Engineer: The target is an HTH arsR-type domain-containing protein from unclassified Bacillota, possibly just one domain of it: MELEPWEYFAFRLLGNPARFQMLRALKQTPMTSREMAKNLELHLGAVSRDVSNMQDAGLLNIEFYNGCRRYSVNEQSLQILARHILDLCQESGET

The starting nanobody, numbered sequentially along its chain, is: EVQLVESGGGVVQPGGSLRLSCAASGSISNIRGMAWYRQAPGKQRELVALIFNEDNKESADSVKGRFTISRVNAKDTVYLQMNSLRPEDTALYYCYMHEIIGNEVLSYWGQGTLVTVSS

Co-folded model of the target and the binder:
Amino acid sequence: MELEPWEYFAFRLLGNPARFQMLRALKQTPMTSREMAKNLELHLGAVSRDVSNMQDAGLLNIEFYNGCRRYSVNEQSLQILARHILDLCQESGET
Amino acid sequence: EVQLVESGGGVVQPGGSLRLSCAASGSISNIRGMAWYRQAPGKQRELVALIFNEDNKESADSVKGRFTISRVNAKDTVYLQMNSLRPEDTALYYCYMHEIIGNEVLSYWGQGTLVTVSS
Repeated sequence: MELEPWEYFAFRLLGNPARFQMLRALKQTPMTSREMAKNLELHLGAVSRDVSNMQDAGLLNIEFYNGCRRYSVNEQSLQILARHILDLCQESGET
Repeated sequence: EVQLVESGGGVVQPGGSLRLSCAASGSISNIRGMAWYRQAPGKQRELVALIFNEDNKESADSVKGRFTISRVNAKDTVYLQMNSLRPEDTALYYCYMHEIIGNEVLSYWGQGTLVTVSS
């Protein structure tokens, strides 16, 4: 049940309302920082910092298209984090 | 094959300073995060400091103000400047790095360098 360092920081990042809403928005469609800031009515500077941090922790992927950075959710990372939570629920033996 | 190599550990008196360094010895195409962990005898490994970039880094409360993590741009090298060392800082210090390739997060650990703080 030991978390890798990136998993620890990914969990900490998820514990913020704005960042979790960014993930929800990105689940619908990949977005630029500007599109996300407008969609969620957040300041672009804060969004840019948050998506950079989430990317560095493995929660987001990034691609370039026509000179724009587009963010998408790293589904594999989310599933790894979810597995840790589920494993905790099953430590009592017979679940 | 990627290996992380720590250096700079040793024996120092309380109040002294040490600088740890860690370099990757193979090809890592995109290191996103670097960290230092430590483990004292009989204790769990604990985070000392983490850095993604100079604007996004943190240190454990127990070392804030005394330890500073940094990385060299364009190199796969991380440093830990340890000042005002205390006996409770005695531990084996481990380097950690991760990279992201596609959807996969790949983690790397060093073997550790021993820091002993004693009078």

All structures and binding effects here are computed predictions, with no experimental measurements behind them.

Is complex formation favoured or disfavoured by changing the binder's R to L at position 32 and V to L at position 105?

Analyst: Strongly disfavoured, in the prediction. R32 in CDR1 forms a salt bridge with target D56, and V105 in CDR3 rests against target W6. Leucine cannot supply that bridge, but this candidate has no reliable placement, so neither substitution can be singled out.

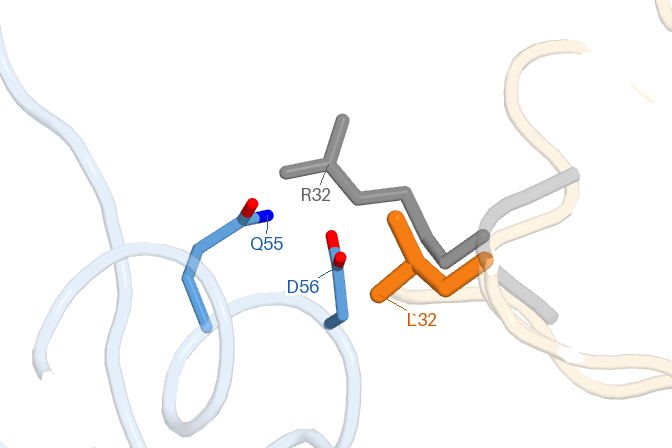
R to L at position 32 near target Q55 and D56, with the old side chain gray, the new one orange and target residues blue. Here and below, any dashes link polar atoms that lie close in one sampled model; the text follows the consensus of the predictions, so the two can differ.

Engineer: After Y to K at position 96, does the binder bind more or less avidly?

Analyst: Far less avidly, the prediction suggests. The CDR3 tyrosine lies against target P5, and with lysine the complex cannot be placed with confidence. A flexible, charged chain probably replaces that ring-to-ring contact poorly.

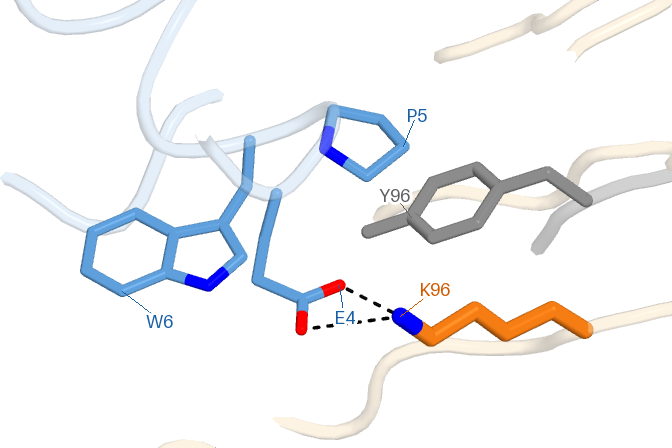
Y to K at position 96, near target E4, P5 and W6.

Engineer: Could E to Q at position 58 and G to T at position 102 cost the binder some grip?

Analyst: Yes, the predicted grip loosens. In CDR2, the salt bridge from E58 to target R12 becomes a neutral hydrogen bond, while CDR3 position 102 only grazes target N61 either way. Lost charge pairing is the likelier cause, though it is not isolated.

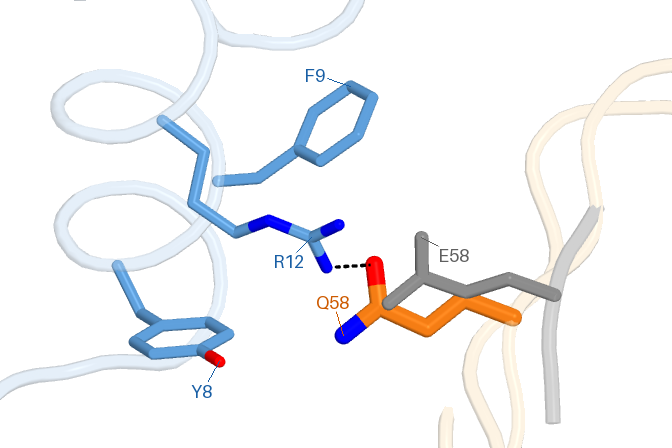
E to Q at position 58, near target Y8, F9 and R12.

Engineer: Would F to V at position 52 be worth keeping?

Analyst: No, predicted binding declines. In CDR2, phenylalanine contacts target D56 and A57, whereas valine contacts F9 and D56. It may be too short to fill the space.

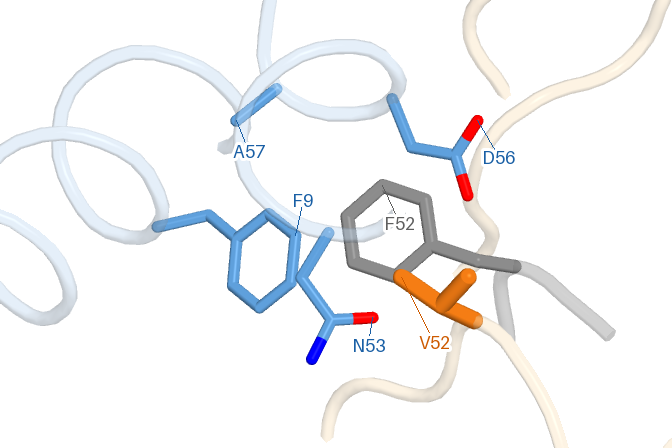
F to V at position 52, near target F9, N53, D56 and A57.

Engineer: Do E to A at position 54 and D to G at position 55 favour or disfavour the complex?

Analyst: They are predicted to favour it, and this candidate becomes the baseline. Neither CDR2 acid has a stable contact, but A54 meets target S52, and the backbones of binder N53 and A54 hydrogen-bond to target D56. Binder N56 moves from target N53 to F9, which binder L50 releases, and binder E58 gains a bond to target Y8. Shedding negative charge plausibly lets the loop settle beside D56.

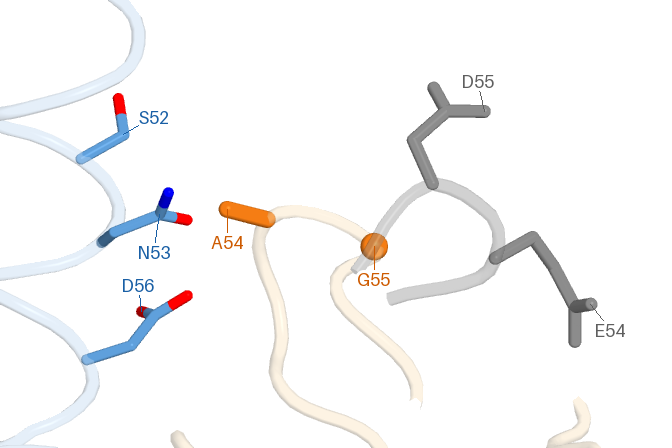
E to A at position 54 and D to G at position 55, with the old binder overlaid on the new pose, near target S52, N53 and D56.

Engineer: With N to Y at position 56 and V to I at position 105, is binding more or less avid?

Analyst: Apparently neither; predicted binding looks unchanged, so the baseline stays. Tyrosine keeps asparagine's contact with target F9, and isoleucine keeps target W6 while also reaching G58. Both seem tolerated, unless their effects cancel.

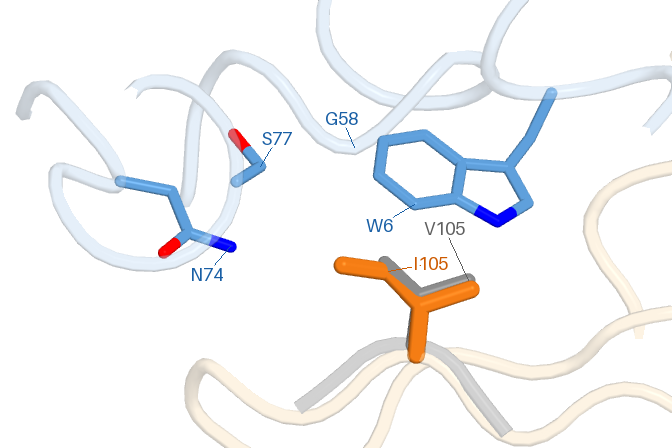
V to I at position 105, near target W6, G58, N74 and S77.

Engineer: Could Y to D at position 96 weaken the grip?

Analyst: Yes, it loosens sharply in the prediction. Aspartate still touches target P5 but puts a negative charge near target E4. Since lysine also fares badly, the missing ring probably matters alongside any repulsion.

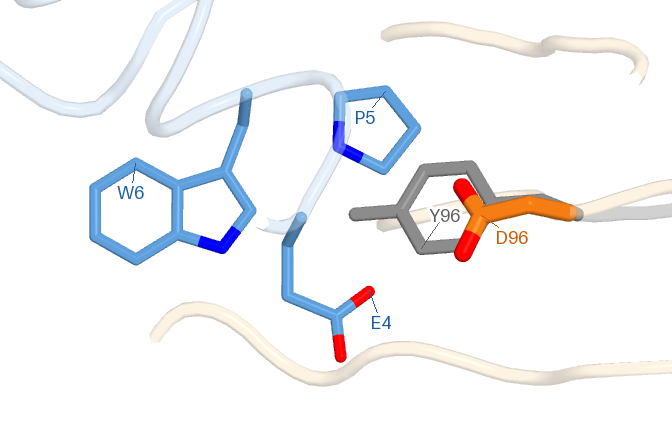
Y to D at position 96, near target E4, P5 and W6.

Engineer: Are S to F at position 29 and A to D at position 54 worth adopting?

Analyst: No, computed binding falls. CDR1 position 29 has no lasting contact either way. D54 loses alanine's contact with target S52 and its backbone bond to target D56, and now sits near that like charge. Repulsion is a plausible explanation.

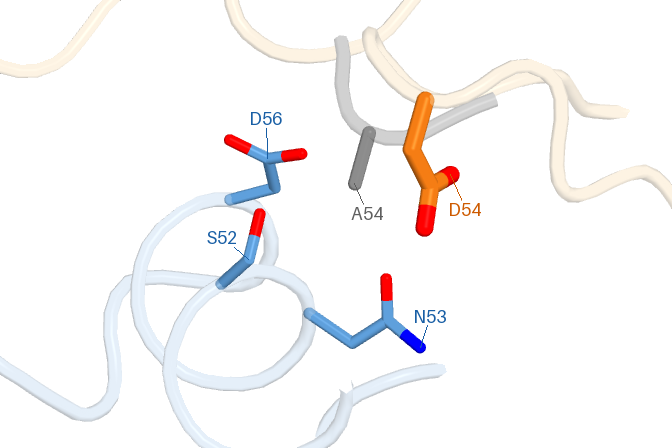
A to D at position 54, near target S52, N53 and D56.

Engineer: Is the complex favoured or disfavoured by Y to D at position 96 together with I to K at position 100?

Analyst: Heavily disfavoured, as modelled. In CDR3, isoleucine only brushes the target, while lysine hydrogen-bonds to target N61 and the L60 backbone. But D96 again sits near target E4, and it causes a large drop alone, so lysine's own value is unclear.

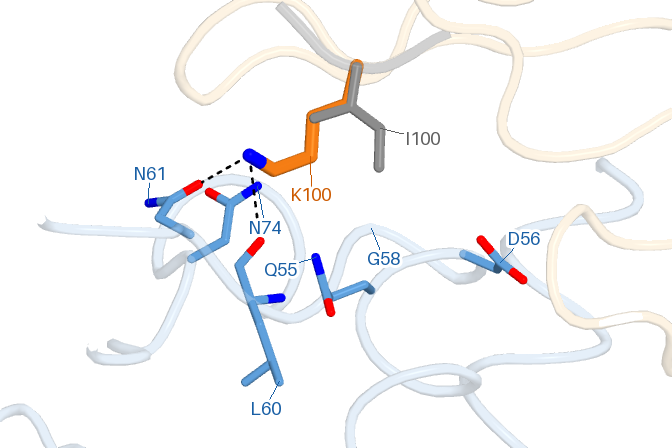
I to K at position 100, near target Q55, D56, G58, L60, N61 and N74.

Engineer: After Y to V at position 96 and V to L at position 105, is binding more or less avid?

Analyst: Much less avid, by prediction. No dependable pose emerges, so the fate of the contacts with target P5 and W6 is unknown. The result fits a need for tyrosine's ring, but L105 also appears in an earlier unplaceable candidate and may contribute.

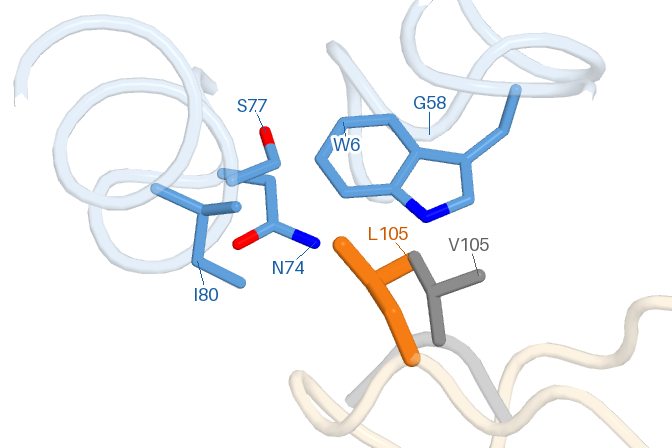
V to L at position 105, near target W6, G58, N74, S77 and I80.

Engineer: Could N to W at position 53 and A to I at position 54 cost some grip?

Analyst: Yes, the modelled grip weakens. Both backbone bonds to target D56 survive, but position 54 leaves target S52, binder N56 returns from target F9 to N53, and binder E58 loses target Y8. The added bulk may shift the loop.

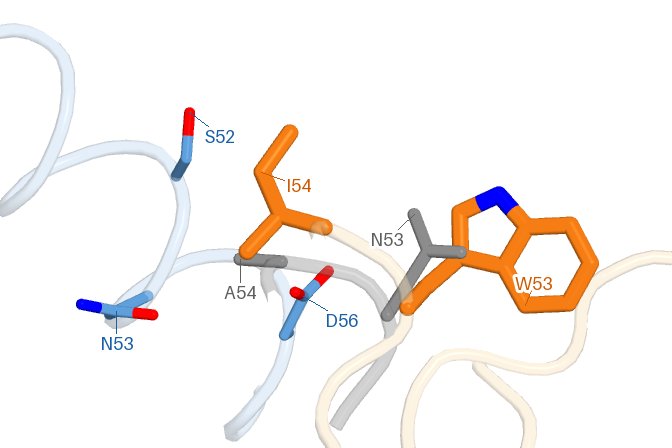
N to W at position 53 and A to I at position 54, near target S52, N53 and D56.

Engineer: Would N to I at position 103 and V to A at position 105 be worth keeping?

Analyst: No, predicted binding declines steeply. In CDR3, isoleucine still contacts target N74 and Q76 but loses asparagine's hydrogen bonds to N61 and N74. Alanine still touches target W6, with less surface to offer. Either change could be responsible.

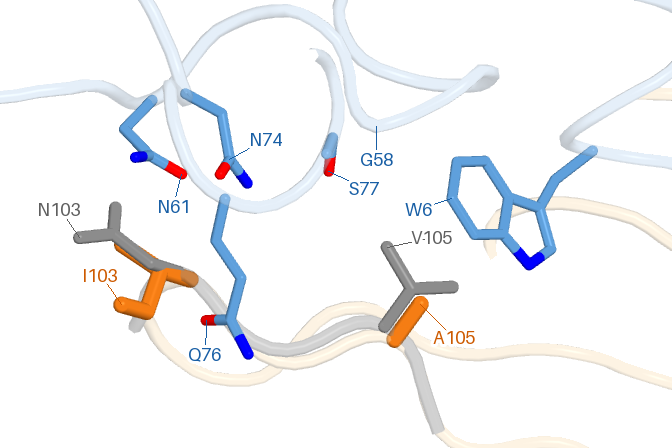
N to I at position 103 and V to A at position 105, near target W6, G58, N61, N74, Q76 and S77.

Engineer: Do R to H at position 32 and G to N at position 102 favour or disfavour the complex?

Analyst: The prediction is that they disfavour it. Histidine stays against target Q55 and D56 but trades the salt bridge for a hydrogen bond, and N102 loses glycine's faint contact with target N61. D56 may prefer a fully charged partner, although both candidates that alter R32 carry a second substitution.

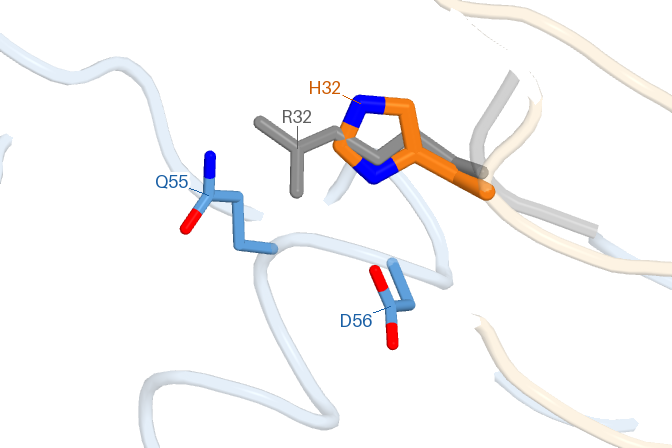
R to H at position 32, near target Q55 and D56.

Engineer: After N to S at position 53, does the binder bind more or less avidly?

Analyst: Neither, it seems; computed binding is about the same, and the baseline stands. Serine keeps the backbone bond to target D56 and adds a side-chain bond to it. That exposed bond may offer little over bonding to water.

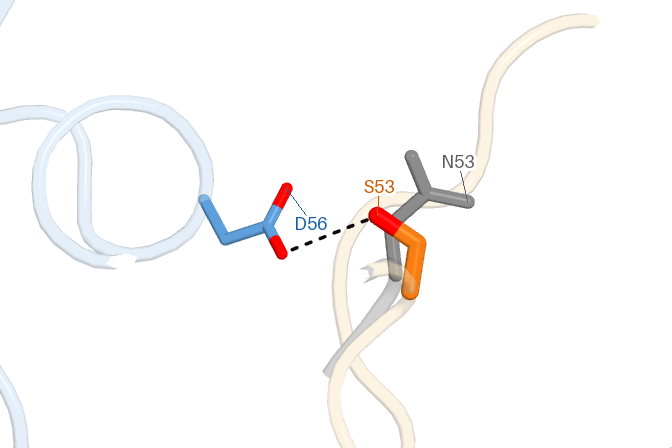
N to S at position 53, near target D56.

Engineer: Could N to F at position 56 loosen the grip?

Analyst: No, the predicted grip tightens, making this the new baseline. Position 56 moves from target F9 to N53, which binder F52 now also contacts, while binder L47 and L50 close onto F9. Better packing apparently outweighs lost contacts with target S52, Y8 and E4. The earlier tyrosine stays on F9 instead, for reasons the contacts leave open.

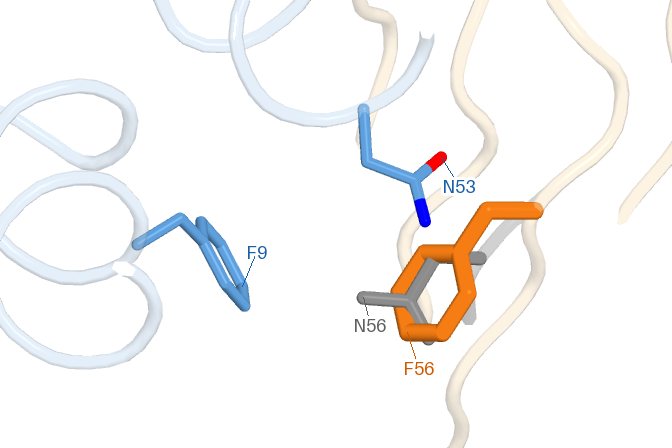
N to F at position 56, near target F9 and N53.

Engineer: Are F to N at position 56 and V to S at position 105 worth adopting?

Analyst: No, binding is predicted to drop sharply. Asparagine hydrogen-bonds to target N53 but gives up the ring's packing. Serine leaves target W6 and only skims S77, and binder H98 loses its bond to the target D56 backbone. Undoing the previous gain probably explains part of the drop, and losing a nonpolar partner for W6 the rest.

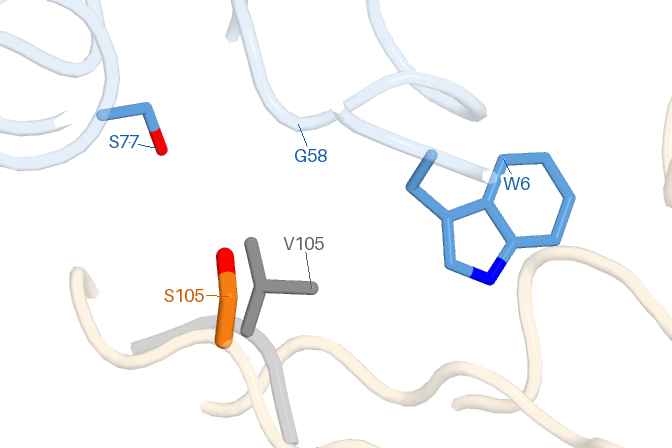
V to S at position 105, near target W6, G58 and S77.

Engineer: Is complex formation favoured or disfavoured by F to L at position 52 and I to R at position 100?

Analyst: Favoured, according to the prediction, and both enter the baseline. Leucine keeps target F9, N53 and D56, losing A57. Where isoleucine makes only glancing contact, arginine lies against target G58 and hydrogen-bonds to N61 and the backbones of Q55 and L60. Binder L47 and L50 also gain target Y8. Arginine's reach and multiple donors look well suited here, but the credit cannot be divided.

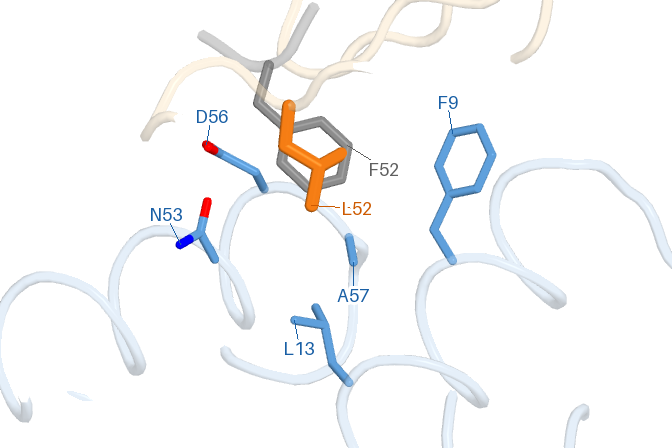
F to L at position 52, near target F9, L13, N53, D56 and A57.

Engineer: After L to M at position 52 and F to V at position 56, is binding more or less avid?

Analyst: Far less avid, as computed. Methionine keeps target F9 and D56 but loses N53. Valine contacts only F9, whereas phenylalanine in this baseline covers target R12, L13 and N53 and bonds to N53 through its backbone. Binder A54 and G55 lose target N53 too, suggesting that the pair loosens CDR2's seating.

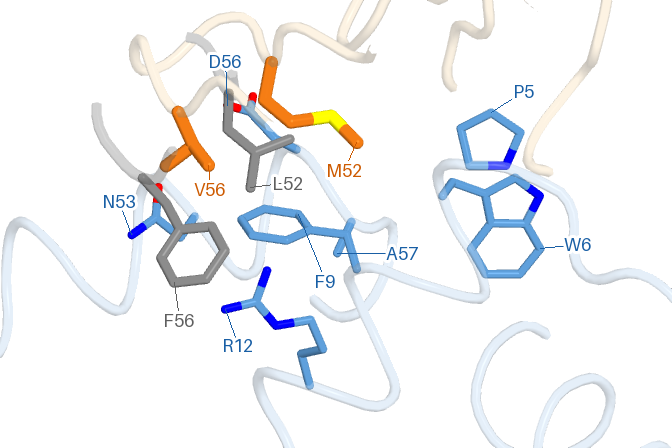
L to M at position 52 and F to V at position 56, near target P5, W6, F9, R12, N53, D56 and A57.

Engineer: Could A to G at position 54 cost any grip?

Analyst: No, the predicted grip stays much as before, and alanine is retained. Glycine gives up packing against target S52 and N53, but keeps the backbone bond to D56 and adds one to N53. The backbone seems to do most of the work.

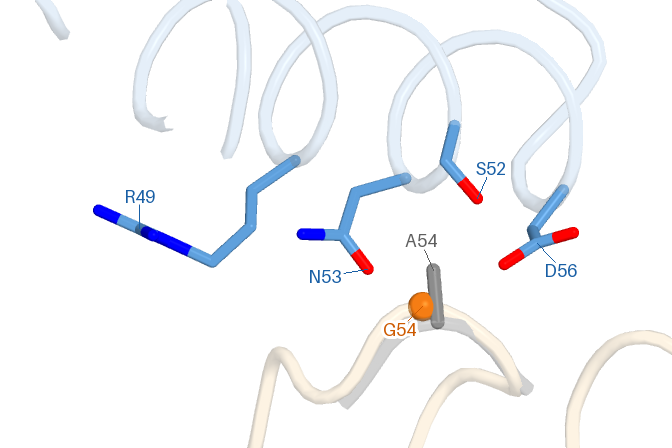
A to G at position 54, near target R49, S52, N53 and D56.

Engineer: Which design comes out best overall?

Analyst: The one carrying L52, A54, G55, F56 and R100. It has a confidently modelled interface and is predicted to bind far better than the start: EVQLVESGGGVVQPGGSLRLSCAASGSISNIRGMAWYRQAPGKQRELVALILNAGFKESADSVKGRFTISRVNAKDTVYLQMNSLRPEDTALYYCYMHERIGNEVLSYWGQGTLVTVSS

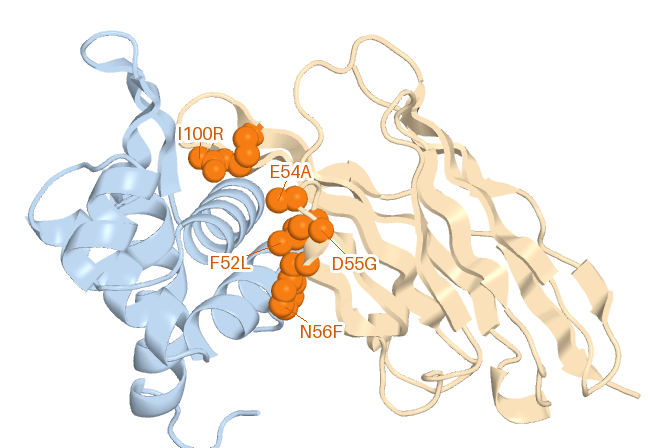
The whole final complex, with the target pale blue, the binder pale orange and side chains that differ from the start as orange spheres.

Engineer: What does this target want from a binder?

Analyst: The predictions favour nonpolar cover for target P5, W6, Y8 and F9. Binder Y96 is the clearest requirement, supported by H98, framework Y37, L47 and W109, CDR2 L50, and valine or isoleucine at 105.

In CDR2, they favour leucine or phenylalanine at 52, small uncharged residues at 54 and 55 that let the backbone approach target N53 and D56, and phenylalanine at 56. The preferred polar partners, each inferred from paired substitutions, are binder R32 for target D56, E58 for target R12, R100 for the target backbone near G58, and N103 for target N74 and Q76.

They argue against acids near target E4 or D56, removing the ring at binder position 96, valine at 52, and probably bulk at 53 and 54 or a small or polar side chain at 105.